# Mutating a minibinder against a Tsukamurella TetR regulator

The target was a TetR family transcriptional regulator from Tsukamurella.

Target sequence: MTDERGRIGRPPKVNREQVVAAAADILTNDGPLKFSMRALASRLDISAMGIYHYFDSKNDLLGAVLEHQAWNTPVPELSDDPRERLVELPLAVITHLSRHPWVIDVLSADEIIDAFSAWAFNEFLLTTDRLGIGEEDSLQLLFGIWRIVVGEVVVRNNIAMRNERPTQPWYEREVPAHVTERERLMQALGNVDDGINAYDVEVTLRAYLVGQLGQPA

Starting binder sequence: MEELFEILEKVRKAAKKKGDKKSEYEYQLYYFSLKELVENGGEPEKAKKLFKEMEKFLKELES

Co-folded model of the target and the binder:
Amino acid sequence: MTDERGRIGRPPKVNREQVVAAAADILTNDGPLKFSMRALASRLDISAMGIYHYFDSKNDLLGAVLEHQAWNTPVPELSDDPRERLVELPLAVITHLSRHPWVIDVLSADEIIDAFSAWAFNEFLLTTDRLGIGEEDSLQLLFGIWRIVVGEVVVRNNIAMRNERPTQPWYEREVPAHVTERERLMQALGNVDDGINAYDVEVTLRAYLVGQLGQPA
Amino acid sequence: MEELFEILEKVRKAAKKKGDKKSEYEYQLYYFSLKELVENGGEPEKAKKLFKEMEKFLKELES
């Protein structure tokens, strides 16, 4: 504590890597509801200005945490079949982003770039090149795939947050007895194991690709 | 291998200083390329190629 008086040339108490690792610990071990820039500063025993020395915003920091976690995600082993690769790549992105329930804050900011997703989208376009798909059509396909990916991640995050602090889901709310559409939905949900958790996004991805590209050879 | 991490850090800083999305996106691709290299055992020929590519990109960022 000899440098508490603000002497010129005092080295930073923490470095960028230490800030990112501490943020990752809070998000993973305490949960995203416990994360704030104040909580992080307290954990590191520094001021918020010490964090903002390295990062322009909370989202900038969260992007770096996601980058850190992408480093720890094994590169997926991909099929040589290009039609299978177009399914495997978005599934890998969904898996990567879903391992971190806090990820929705990062995804909702257009300025955040995730290295794993960037790699996967680049591979996706290289794969559509192998299939002879024109650039404009390939981008439309990628944008549609991305919407499916984001939707799946958002729903998985909502389920994870609900389990942490449960609220009454919309499908458990009472519907007037004279509305047969409510009975049909509740009947269907009762007939499918795990309800929403039984949804298989791979089926959606494959159906989308068949609709856009035709059946695989 | 230490020199690959050093140049990647220089690329990160230069891309952030330039501030455009294209440069930041290219940094992220180099970040992942280094990750791939490390996971695949750090092949010397691939490491040399990656270093030269990042060196060229860094010069473009700083020009």

Every structure and outcome described here was computed, and none was measured.

## 1. K21H

K21H: binding was predicted to deteriorate versus the running best, at this point the starting design. K21, on the binder's second helix, had donated a hydrogen bond to the backbone of target E111, in an acidic loop. Histidine only grazed the target's D110, E111 and I113. Being shorter and mostly uncharged, it was probably a poor substitute for lysine's flexible, positive tip. New contacts from binder L29 to target N122 and from binder E36 to target V75 did not compensate.

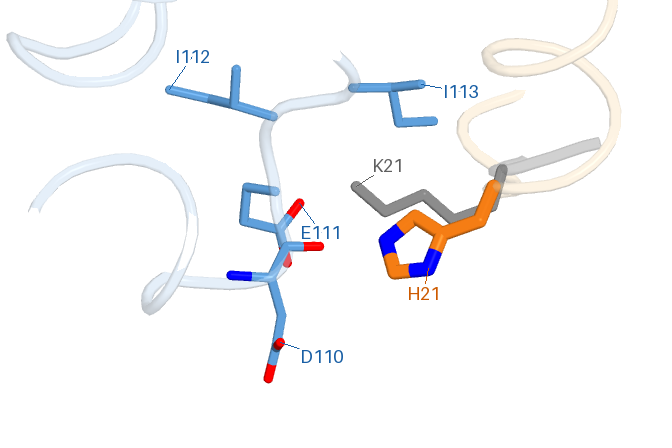
K21H beside target D110, E111, I112 and I113, with the old side chain gray, the new one orange and target residues blue, as in all the close-ups. In every panel, a dashed line is a polar contact in that particular model; the text counts only contacts that most of the models share.

## 2. L29Q + Y31R

Next came L29Q + Y31R, a mutant predicted to bind far more loosely than the running best. On the binder's second helix, L29 had rested against target A118, while Y31 had lain against target E67 and W71 and hydrogen-bonded to the E67 backbone. The mutant could not be placed reliably on the target, so its contacts were unknown. Replacing a leucine and an aromatic ring with polar side chains plausibly removed important nonpolar surface, but either mutation could have been responsible.

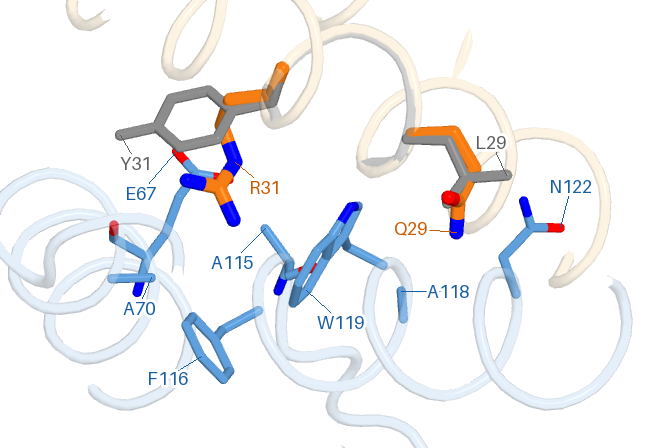
L29Q + Y31R laid onto the earlier design's pose, with target E67, A70, A115, F116, A118, W119 and N122.

## 3. K21Q + E24Q

The short version for K21Q + E24Q: likely worse binding. Glutamine at binder position 21 lost the hydrogen bond to the target's E111 backbone and merely brushed D110. Binder E24, about a turn along the helix, had only skimmed target I113, and its replacement made no lasting contact. Since K21H alone had also fared worse, losing the lysine was the likelier cause, although E24Q could have contributed.

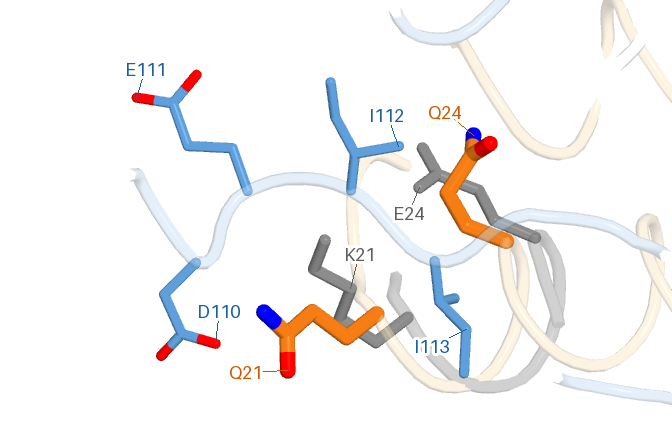
K21Q + E24Q near target D110, E111, I112 and I113.

## 4. V11I

Computed for V11I: essentially unaltered binding to the target. Position 11 lay on the binder's first helix, and neither valine nor the slightly larger isoleucine engaged the target. Binder L29 and E36 picked up contacts with target N122 and V75, as they had with K21H, so these shifts seemed to say little about any particular mutation. The starting design remained the running best.

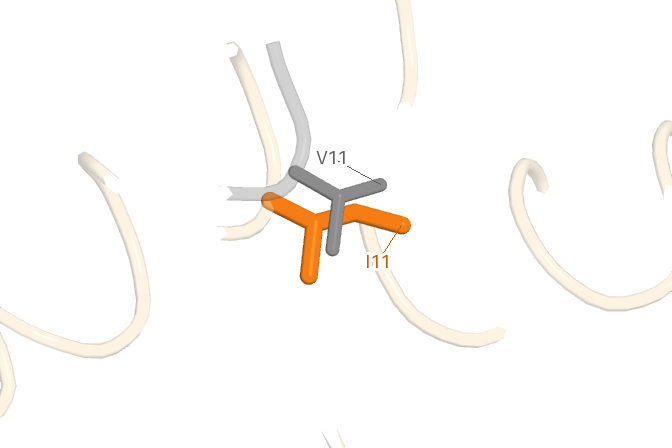
V11I, with no target residue close enough to be drawn.

## 5. L29N + F32L

L29N + F32L in the binder: likely a far poorer binder than the running best. Binder F32 had nestled among the target's V75, F116 and W119, a hydrophobic patch, with binder L29 nearby against target A118. No dependable binding arrangement emerged for the mutant. Leucine offers less surface than a phenylalanine ring, and asparagine is polar and unfavorable in helices. Either change could have undermined this part of the interface.

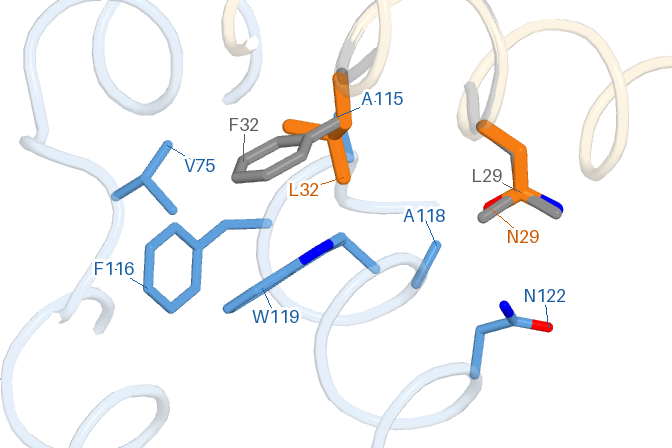
L29N + F32L superimposed on the earlier design's pose, with target V75, A115, F116, A118, W119 and N122.

## 6. K21E

With K21E, the binder likely ranked below the running best. The hydrogen bond to the target's E111 backbone disappeared, and the glutamate found no stable partner. A carboxylate cannot donate that bond, and it may also have been repelled by target D110 and E111. Histidine, glutamine and glutamate had now all appeared in poorer mutants, suggesting that this loop preferred a long, positive side chain.

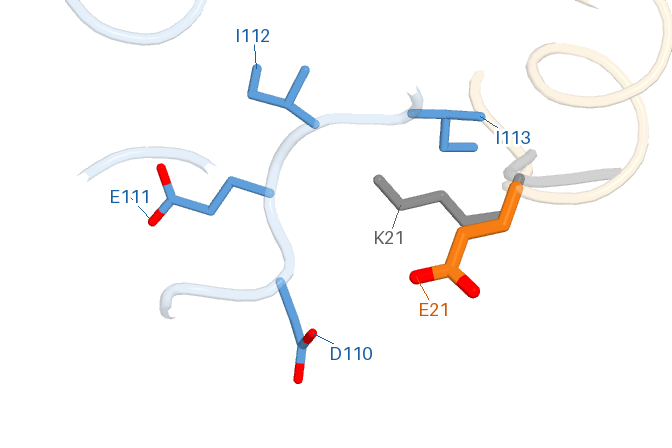
K21E next to target D110, E111, I112 and I113.

## 7. R12N

R12N: binding was predicted to decline versus the running best. R12, on the binder's first helix, had lain against target R16, bringing two positive charges together. Asparagine removed that apparent conflict but also lost touch with the target. Arginines can stack against each other despite their charge, and here the contact may have been worth more than the repulsion cost. Added contacts from binder K21 to the target's D110 backbone and from binder L29 to target N122 did not make up the difference.

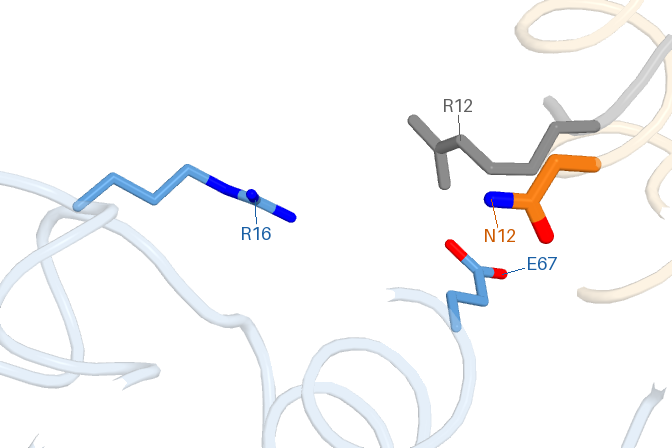
R12N with target R16 and E67.

## 8. E36I

The next mutant was E36I, and it was predicted to bind the target more tightly than the running best. E36, on the binder's second helix, had accepted a hydrogen bond from target W119. Isoleucine gave up that bond and settled against the tryptophan instead. At the edge of a hydrophobic patch, covering the ring probably paid better than holding a charged group partly away from water.

Elsewhere, binder F32 gained contact with target A115 and binder K21 bonded to the target's D110 backbone, while binder K35 lost its bond to the target's A70 backbone. E36I was carried forward in the new running best.

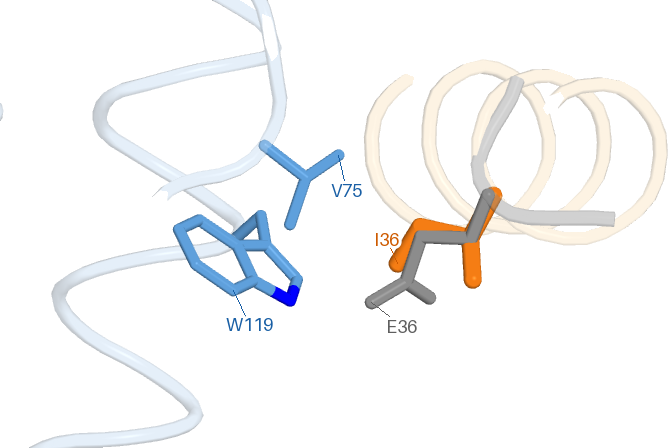
E36I with target V75 and W119.

## 9. F32Y

The short version for F32Y: likely little or no change in binding. Like phenylalanine, tyrosine at binder position 32 sat against target V75, F116 and W119, although the contact with A115 lapsed. Binder K35 also came to touch target V75. The patch apparently accepted either ring, and the added hydroxyl formed no hydrogen bond with the target. The running best kept F32.

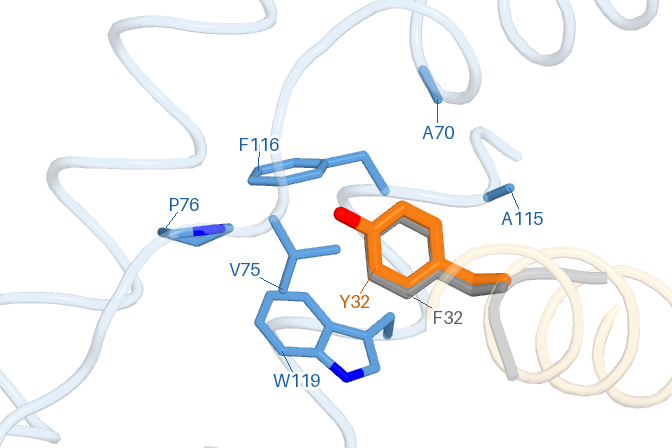
F32Y among target A70, V75, P76, A115, F116 and W119.

## 10. E24M + E39T

Computed for E24M + E39T: weaker binding to the target. Binder position 24 stayed peripheral, with methionine just grazing target I113. Farther along the second helix, binder E39 had hydrogen-bonded to the backbone of target V75, and the shorter threonine made no persistent contact. Binder K35 shifted its packing from target A70 to V75, and binder K21 lost its bond to the target's E111 backbone. Lost reach at position 39 was a plausible cause, but neither mutation was tested alone.

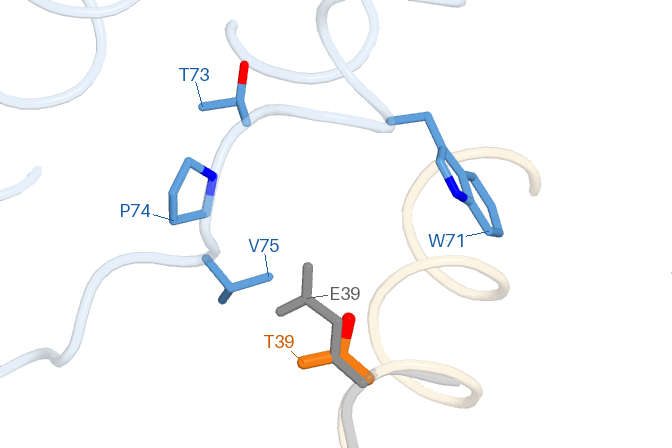
E39T near target W71, T73, P74 and V75.

## 11. Y25F + L29E

Y25F + L29E in the binder: likely a much weaker binder than the running best. Binder Y25 had touched target I113 and A118 and hydrogen-bonded to the A118 backbone. Phenylalanine, lacking the hydroxyl, kept only the packing against A118. Binder L29 had touched target A118 and N122, whereas glutamate retained only N122. Binder K21 also lost its bond to the target's E111 backbone.

Every polar replacement of L29 had now accompanied a large predicted loss, consistent with a need for nonpolar surface beside target A118. Each had come with another mutation, however, so this remained an inference.

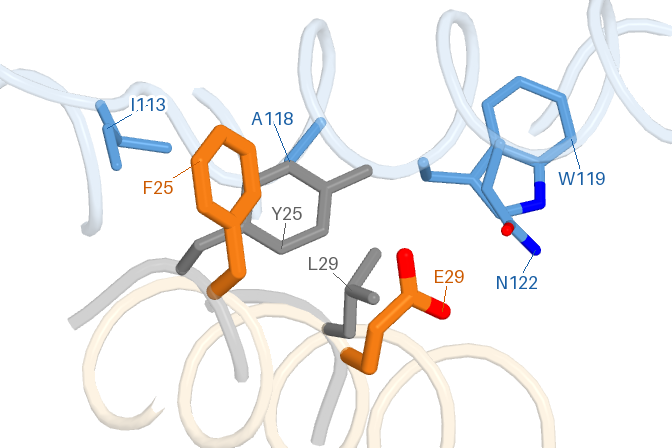
Y25F + L29E with target I113, A118, W119 and N122.

## 12. Y27F + K35R

With Y27F + K35R, the binder likely ranked lower than the running best. Binder Y27 had lain against target E67 and hydrogen-bonded to it. Without the hydroxyl, the ring made only glancing contact. Arginine at binder position 35 kept lysine's bonds to the target's W71 and T73 backbone, added one to A70, and exchanged packing against A70 for V75.

The changes spread further. Binder R12 left target R16 for a salt bridge with E67, and binder F32 reached target A70, while binder L34 lost target W71 and binder K21 lost its bond to target D110. The missing hydroxyl may have mattered, but these mixed contacts did not single out a cause.

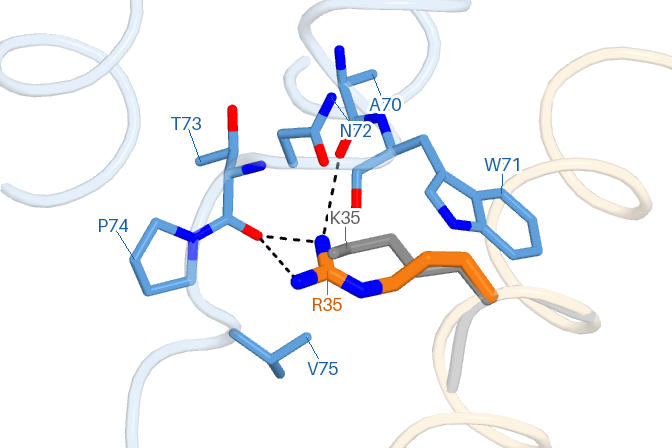
K35R beside target A70, W71, N72, T73, P74 and V75.

## 13. Q28F + F32Y

Q28F + F32Y: binding was predicted to improve over the running best. Q28, on the binder's second helix, had hydrogen-bonded to target E67 and touched target I113 and A115. Phenylalanine abandoned E67 and spread across target I112, I113, D114, A115 and A118, where a loop runs into a helix. Tyrosine at binder position 32 kept the contacts with target V75, A115, F116 and W119.

Binder Y25 moved from target I113 to I112, bonding to its backbone. Binder K21 traded its backbone hydrogen bonds for packing against target E111. Because F32Y alone had made little difference on the same running best, Q28F probably drove the gain by covering a largely nonpolar surface, though the two rings may have cooperated. Both mutations were carried forward alongside E36I.

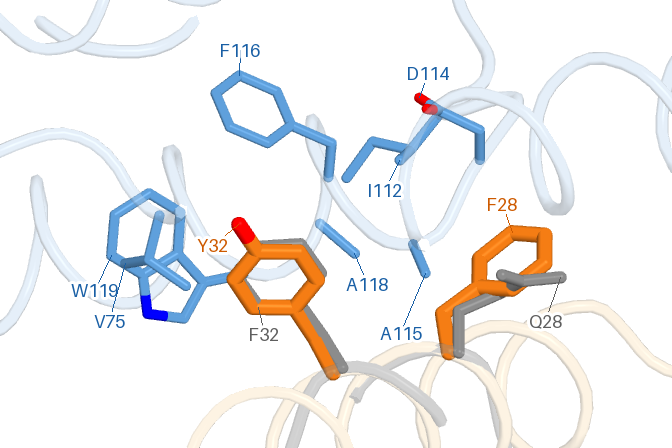
Q28F + F32Y with target V75, I112, D114, A115, F116, A118 and W119.

## 14. Y25E + Y27N

When Y25E + Y27N was evaluated, the result was a far looser predicted binder than the running best. Binder Y25 had provided packing and a backbone hydrogen bond at target I112, and binder Y27 had both touched and bonded to target E67. The mutant's position on the target was too uncertain to interpret. Losing both rings probably removed considerable contact surface, and the glutamate may have been unwelcome near the target's acidic loop. Their separate effects were unresolved.

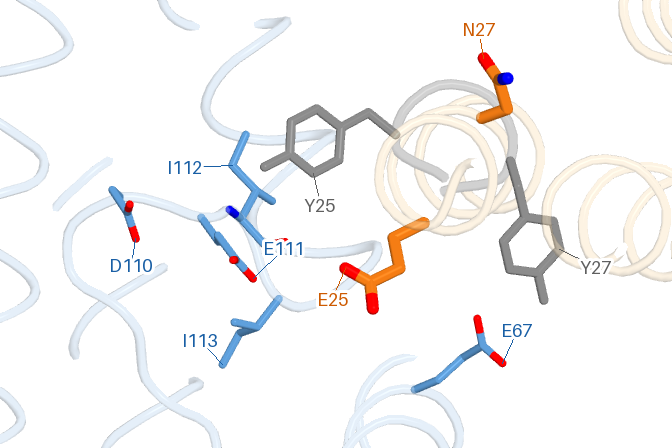
Y25E + Y27N overlaid on the earlier design's pose, with target E67, D110, E111, I112 and I113.

## 15. R12A

The short version for R12A: likely much worse binding. Alanine at binder position 12 could not reach target R16, and binder F28 also lost contact with target I112. As with R12N, removing the like-charge pair came with a predicted loss. Both results suggested that the long arginine helped seat the binder, although the contacts did not fully explain so large a drop.

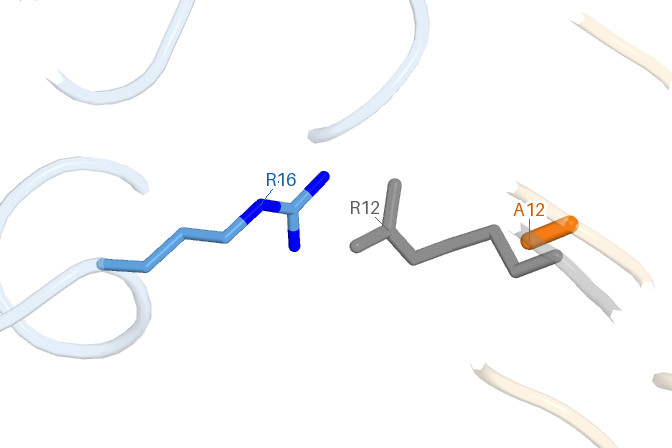
R12A with target R16.

## The overall best design

The best design was mutant 13, carrying Q28F + F32Y + E36I. It was predicted to bind far better than the starting design, with a confidently modelled interface.

Final binder sequence: MEELFEILEKVRKAAKKKGDKKSEYEYFLYYYSLKILVENGGEPEKAKKLFKEMEKFLKELES

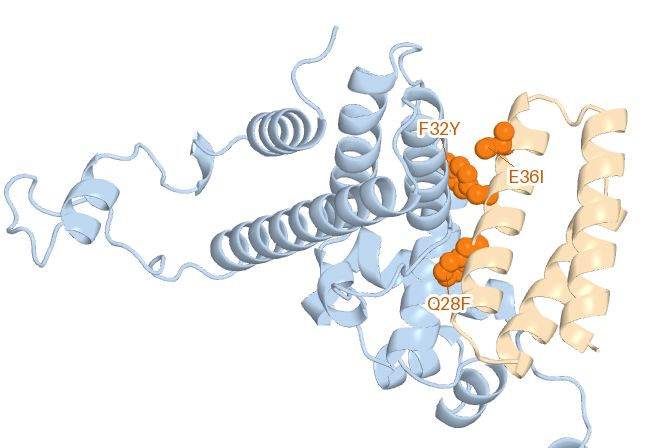
The whole final complex, with the target pale blue, the binder pale orange and the side chains that differ from the start shown as orange spheres.

## What the predictions favored

The predictions favored a broad hydrophobic face on the binder's second helix. This meant phenylalanine at 28 over the target's I112 to A118 stretch, phenylalanine or tyrosine at 32 against target V75, F116 and W119, and isoleucine at 36 against target V75 and W119. Leucine at 29 and tyrosines at 25, 27 and 31 appeared worth keeping, although that evidence came from paired mutations.

Around this face, the predictions favored long, charged side chains: binder R12 against target R16, and binder K21, which ended in a salt bridge with target E111. Less certainly, they supported binder K35 and E39 along the target's backbone from W71 to V75. Binder F5 and V38 touched target W71, and binder K16 bonded to target Y54 and D60, but these positions went untested.

The changes to avoid were polar substitutions in the hydrophobic face, replacing K21 with a neutral or acidic residue, and shortening R12 merely because it faced a like charge.